User: The target is an archaeal Roadblock/LAMTOR2 domain-containing protein, and the binder is a nanobody.

Target sequence: MSELSAIRIALDELRKTEHVLDAALVSRGGMFIMGGTPKEVHRETFAAMSAIIFGAAETTSSELREHLVKVRVELAEQIVFLIGVGPKHLIAIITDLEADEEMIVQKSKGLIPKVELML

Starting design: QVQLVESGGGSVQAGGSLRLSCAASGSTSSLKTTAWFRQAPGKGREGVAVIGGSPYIFDAVKGRFTISQDNAKNTLYLQMNSLKPEDTAMYYCAASEFYVSLPLEGLPEIYDYWGQGTQVTVSS

How does this design sit?

Reply: It docks mainly through CDR3, with residues numbered sequentially along each chain. The binder's Phe98 lies between a target helix (Arg8, Leu11, Asp12, Arg15) and a target loop (Met34, Gly35). Binder Tyr99 and Ser101 form backbone hydrogen bonds with that loop. Binder Leu104, Leu107, Glu109 and Ile110 gather around target Leu4, while binder Asp112 makes a salt bridge with target Arg8.

All structures and binding effects here are model predictions, so experiments might show otherwise. Each design is compared with the reference, meaning the best so far.

User: What happens with leucine in place of the binder's Phe98?

Reply: The design is predicted to bind more tightly and becomes the reference. Leucine touches the same target residues as phenylalanine, so an aromatic ring seems unnecessary there. The contacts don't explain the gain.

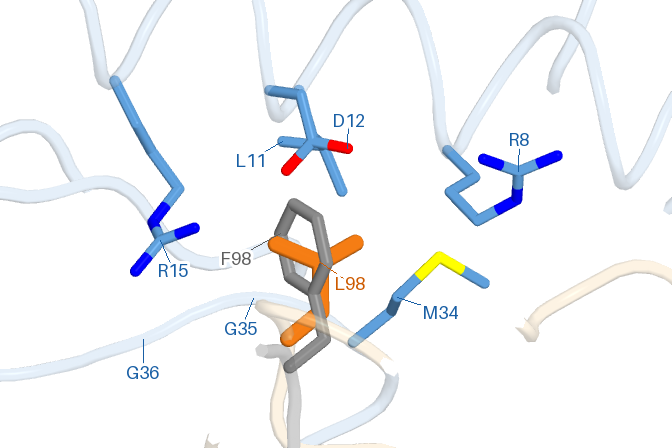
Leucine in place of Phe98 near target Arg8, Leu11 and Met34, with the old side chain gray, the new one orange and target residues blue. Only one of the repeated predictions is pictured each time, with dashes for its possible hydrogen bonds; some don't hold up in repeat predictions, and the text doesn't count them.

User: And aspartate in place of Glu109, with glutamate in place of Asp112?

Reply: Predicted binding is stronger, and both substitutions are kept. The shorter Asp109 adds a hydrogen bond to target Ser2. Glu112 rests against target Arg8, though without the earlier salt bridge, and binder Leu104 leaves target Leu4. The new lengths may fit better, but neither substitution can be credited alone.

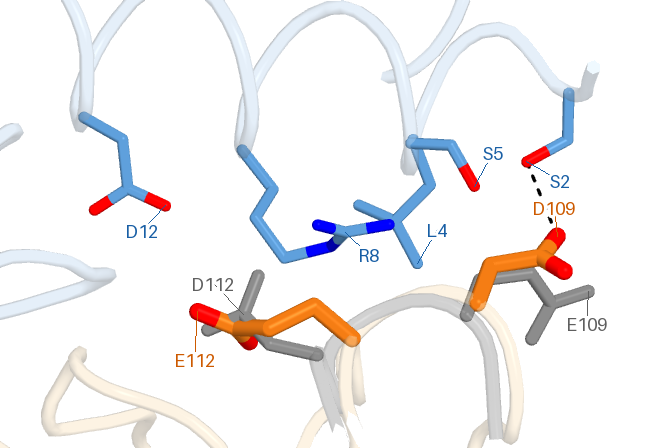
Aspartate at 109 and glutamate at 112, with target Ser2, Leu4 and Arg8.

User: What about arginine in place of Lys32, glutamine in place of Gly52 and leucine in place of Val100?

Reply: This design is predicted to bind more tightly, making it the reference. Arg32 stays near the like-charged target Arg15, Gln52 grazes target Arg43, and Leu100, like valine, only brushes target Ile33 and Met34. Binder Leu104 now settles onto those two residues, which may help, although Leu98 loses touch with target Asp12 and Met34.

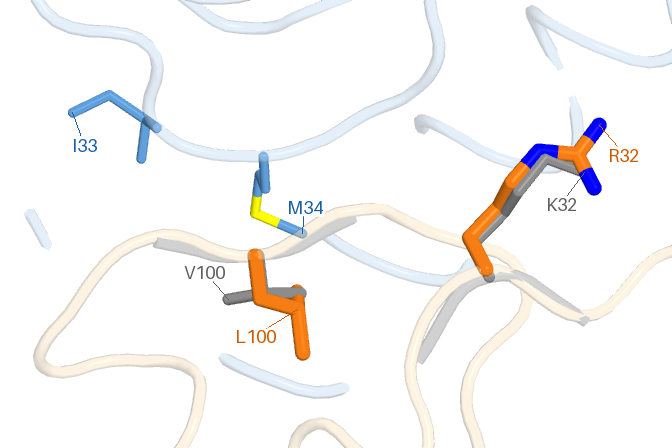
Leucine at 100 and arginine at 32, with target Ile33 and Met34.

User: How does tryptophan in place of Ile110 fare?

Reply: Predicted binding is much weaker, so isoleucine stays. Tryptophan keeps the contacts with target Leu4 and Met34 and reaches Ile7, but the backbone hydrogen bond to target Arg8 disappears. Binder Leu107 also loses target Leu4, and Asp109 its bond to target Ser5. The bulky ring probably displaces its neighbours.

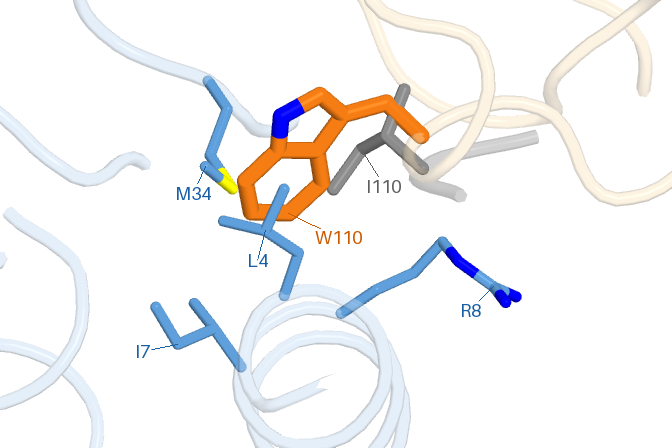
Tryptophan in place of Ile110, with target Leu4, Ile7, Arg8 and Met34.

User: And arginine in place of Tyr99?

Reply: The design is predicted to bind far more weakly and is dropped. No reliable docking arrangement emerges. Tyrosine lies against target Phe32 and Arg43, so a plausible cause is repulsion between the new arginine and Arg43.

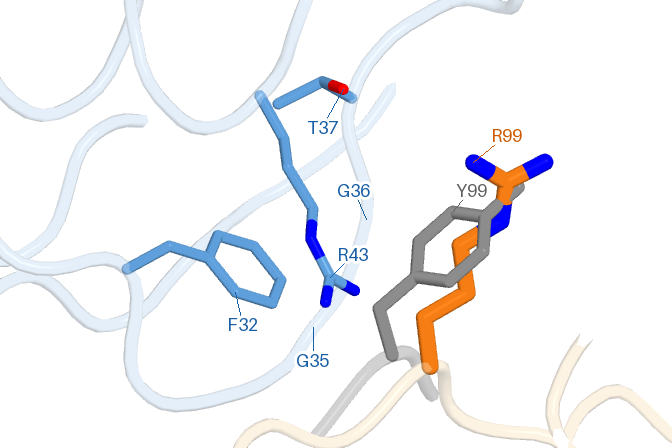
Arginine in place of Tyr99, with target Phe32, Gly35 and Arg43.

User: What about asparagine in place of Asp109, with aspartate in place of Glu112?

Reply: Predicted binding is much weaker, and the reference stands. Asn109 keeps the backbone bond to target Ser5 and adds one to Arg8. Glu112 has a salt bridge to target Arg8 in the current reference, and aspartate preserves it. The contacts therefore leave the loss unexplained, though removing a negative charge near Arg8 could contribute.

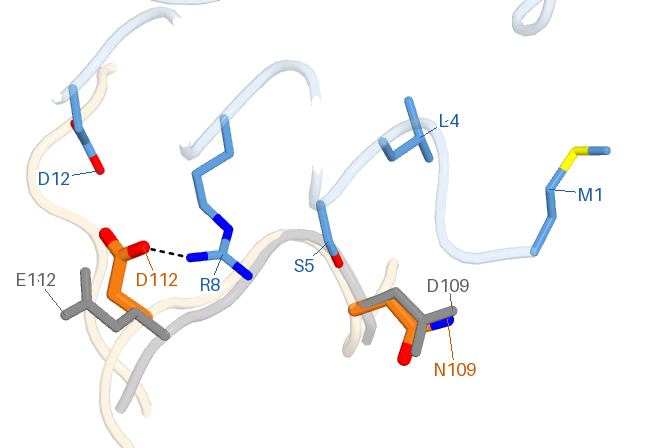
Asparagine at 109 and aspartate at 112, with target Ser5, Arg8 and Asp12.

User: What does lysine in place of Leu98 do?

Reply: It makes predicted binding far weaker, so leucine remains. The complex has no dependable predicted arrangement. Lysine would put a positive charge against the greasy target Leu11 and between target Arg8 and Arg15, which is likely unfavorable.

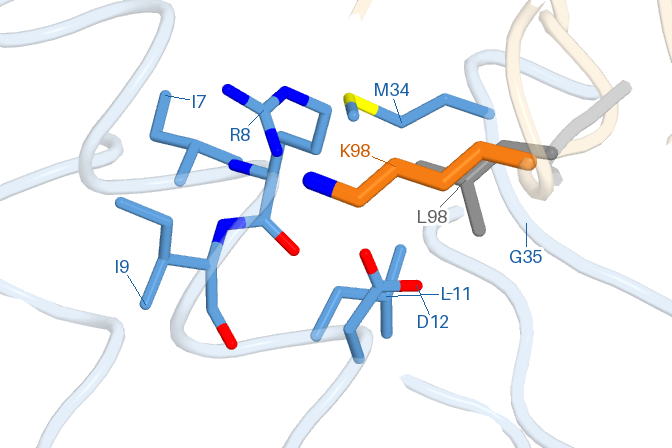
Lysine in place of Leu98, laid onto the earlier design's pose, with target Arg8, Leu11 and Met34.

User: How about tyrosine in place of Ile57, alanine in place of Ser96 and aspartate in place of Glu112?

Reply: This design is predicted to bind more weakly and is set aside. Positions 57 and 96 make no lasting target contact before or after. Asp112 keeps the salt bridge to target Arg8 but no longer packs against it, while binder Ile110 gains that packing. Glutamate's extra reach may matter, though the other substitutions could act indirectly.

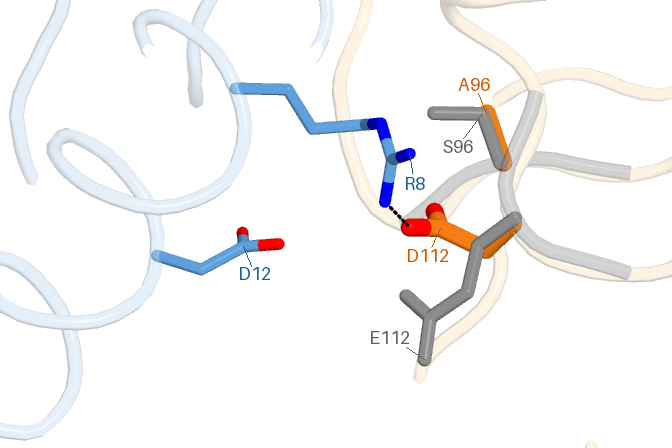
Aspartate at 112 and alanine at 96, with target Arg8 and Asp12.

User: And threonine in place of both Leu98 and Tyr99, with alanine in place of Ser101?

Reply: Predicted binding is much weaker, and none is kept. Thr98 hydrogen-bonds to target Asp12 but gives up Leu11 and Arg15. Thr99 retains tyrosine's partners, and Ala101 keeps the backbone bond to target Ile33 while losing serine's bond to Phe32. Poorer nonpolar filling at 98 is one possible cause.

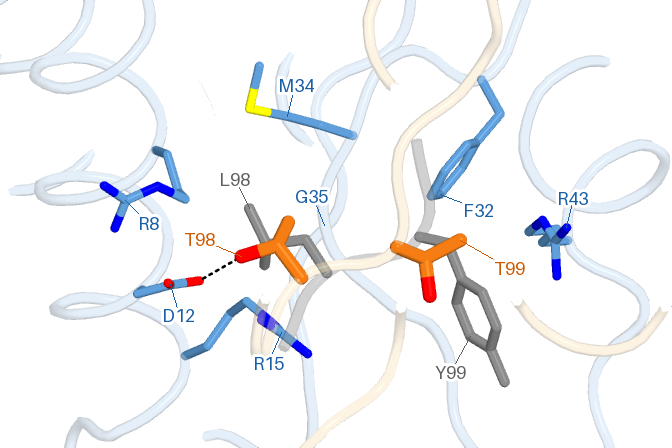
Threonine at 98 and 99, with target Asp12, Arg15, Phe32 and Arg43.

User: What about leucine in place of Thr34, phenylalanine in place of Leu100 and glutamine in place of Glu105?

Reply: The design is predicted to bind more tightly and takes over as the reference. Positions 34 and 105 stay clear of the target, while Phe100 lies against target Met34, which leucine only brushed. Aromatic rings pair well with methionine, so this may contribute, though it isn't isolated. Binder Ser101 also shifts a hydrogen bond from the backbone of target Phe32 to that of Ile33.

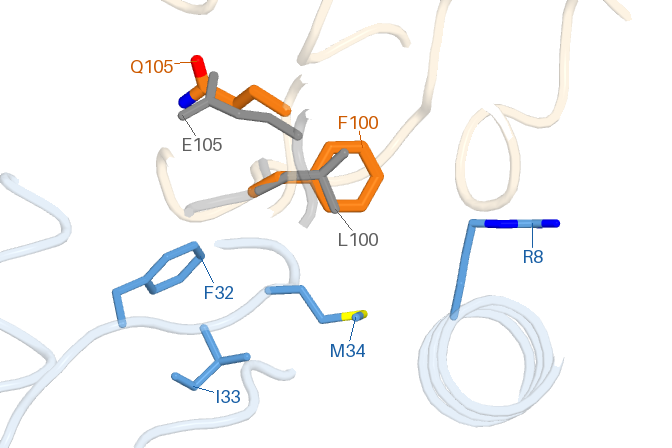
Phenylalanine at 100 and glutamine at 105, with target Ile33 and Met34.

User: And glycine in place of Ser101, valine in place of Leu107 and aspartate in place of Ile110?

Reply: Predicted binding is far weaker, leaving the reference unchanged. No trustworthy complex is modelled. Glycine removes the side chain that meets target Ile33, and aspartate puts a charge where isoleucine covers target Leu4. Either could hurt, whereas Leu107 has little contact to lose.

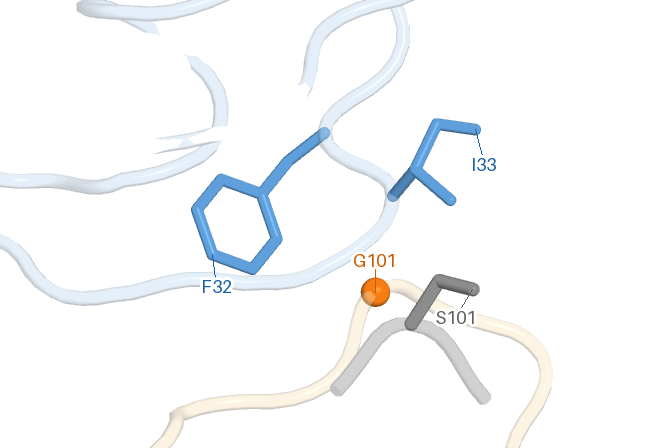
Glycine in place of Ser101, laid onto the earlier design's pose, with target Phe32 and Ile33.

User: How does serine in place of Tyr99 fare, with asparagine in place of Ser101?

Reply: Predicted binding is about the same, so the reference stays. Ser99 still touches target Phe32 and Arg43, and both positions keep their backbone bonds to target Gly35 and Ile33. The additional bond from Ser101 goes, while binder Glu97 gains a salt bridge to target Lys16. Backbone pairing may matter more here than the tyrosine ring.

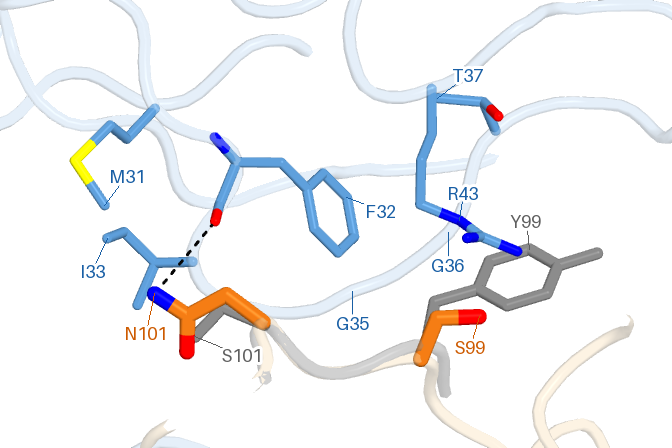
Serine at 99 and asparagine at 101, with target Phe32, Ile33, Gly35 and Arg43.

User: What about arginine in place of Ser30, valine in place of Leu107 and leucine in place of Ile110?

Reply: The design is predicted to bind about as tightly and isn't carried forward. Leu110 preserves isoleucine's contact with target Leu4 and backbone bond to Arg8, and adds Met34. Val107, like leucine, just grazes target Leu4. Arg30 brings a like charge near target Arg15, which could offset a small gain.

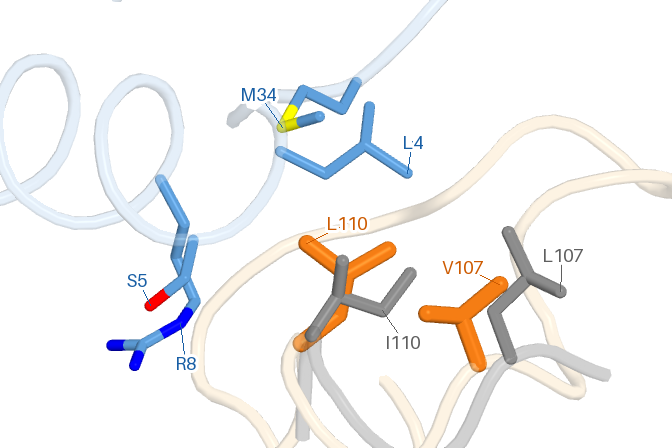
Leucine at 110 and valine at 107, with target Leu4, Arg8 and Met34.

User: And arginine in place of Tyr56, phenylalanine in place of Leu98 and valine in place of Leu107?

Reply: Predicted binding is stronger, and this becomes the reference. Position 56 stays off the target and 107 remains marginal. Phe98 reaches target Asp12 and Met34, which leucine no longer touches. Binder Glu97 forms a salt bridge with target Arg15, and Glu112 moves away from the like-charged target Asp12. Since leucine wins at 98 in the starting design, either the preference depends on its surroundings or the other substitutions supply the gain.

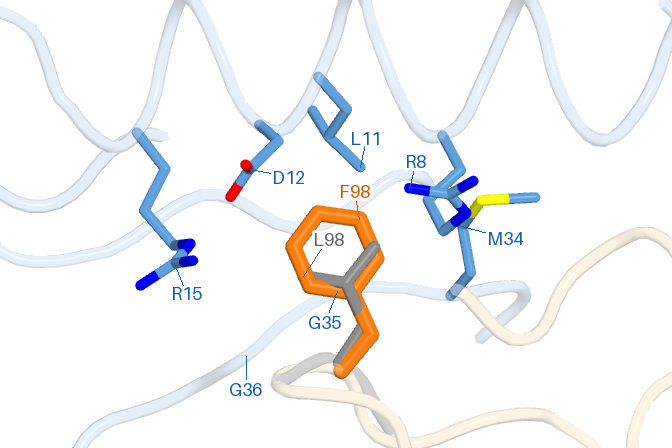
Phenylalanine in place of Leu98, with target Leu11, Asp12, Arg15 and Met34.

User: What happens with tyrosine in place of Glu112?

Reply: The design is predicted to bind much more weakly, so glutamate stays. Tyrosine still leans on target Arg8 but cannot form the salt bridge, and binder Phe98 loses target Met34. This lone substitution suggests that a negative charge at 112 matters.

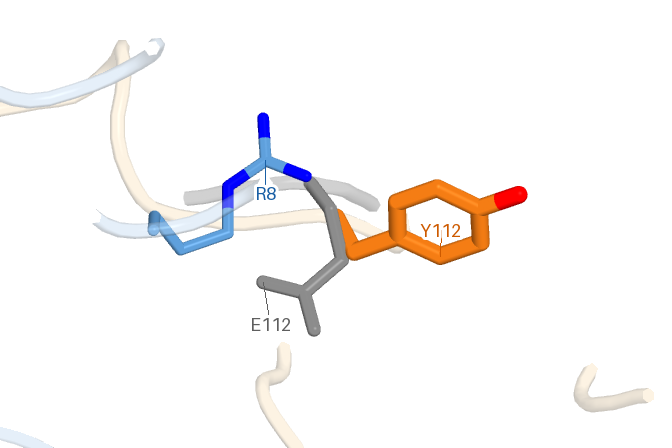
Tyrosine in place of Glu112, with target Arg8.

User: How about leucine in place of Phe98, phenylalanine in place of Ser101 and glutamate in place of Ile110?

Reply: Predicted binding is far weaker, and the reference holds. Leu98 loses target Asp12 and Met34, and Glu110 no longer packs against target Arg8 or Met34. Phe101 spreads over target Met31 and Phe32 but lacks serine's extra hydrogen bond. Binder Glu97 also loses its salt bridge. Thinner nonpolar cover on Met34 may contribute, but the causes can't be separated.

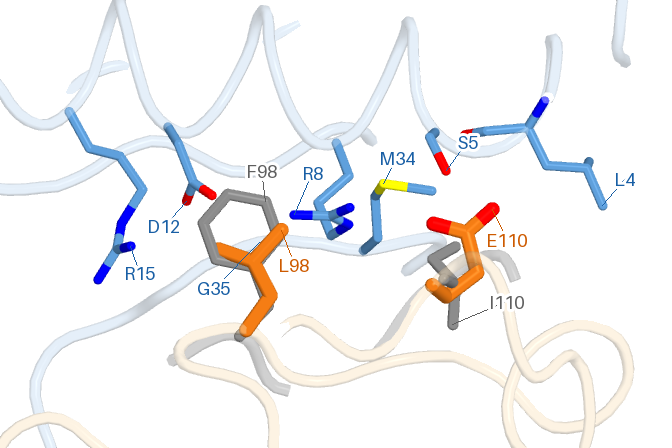
Leucine at 98 and glutamate at 110, with target Leu4, Arg8 and Met34.

User: Which design is best overall?

Reply: The one that introduces Arg56 and Val107 and restores Phe98. It also carries Arg32, Leu34, Gln52, Phe100, Gln105, Asp109 and Glu112. It is predicted to bind far more tightly than the starting design, with a confidently modelled interface.

Its sequence: QVQLVESGGGSVQAGGSLRLSCAASGSTSSLRTLAWFRQAPGKGREGVAVIQGSPRIFDAVKGRFTISQDNAKNTLYLQMNSLKPEDTAMYYCAASEFYFSLPLQGVPDIYEYWGQGTQVTVSS

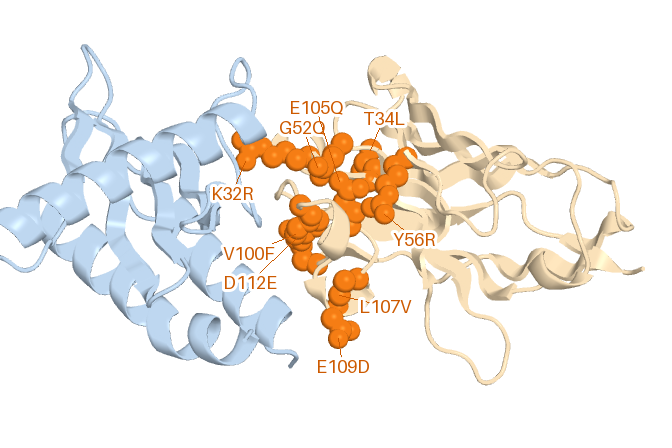
The whole final complex, with the target pale blue, the binder pale orange and side chains that differ from the start as orange spheres.

User: So what does this target want from a binder?

Reply: The predictions favor a CDR3 that pairs its backbone with the target's Ile33 to Gly35 loop and covers the nearby nonpolar surface. Binder position 98 suits phenylalanine or leucine against target Leu11, and 110 suits isoleucine or leucine against target Leu4. Phe100 and Leu104 add cover on target Met34. Positions 99 and 101 supply the backbone bonds, with tyrosine and serine or, about equally, serine and asparagine.

Around that core, the favored design pairs opposite charges: binder Glu112 with target Arg8, Glu97 with target Arg15, and Arg32 with target Asp22. It also keeps Asp109 beside target Ser2.

The predictions argue against lysine at 98, arginine at 99, tryptophan at 110 and tyrosine at 112. Acidic residues at 110, threonine at 98 and a return to aspartate at 112 also look unfavorable, though that evidence comes only from combined substitutions.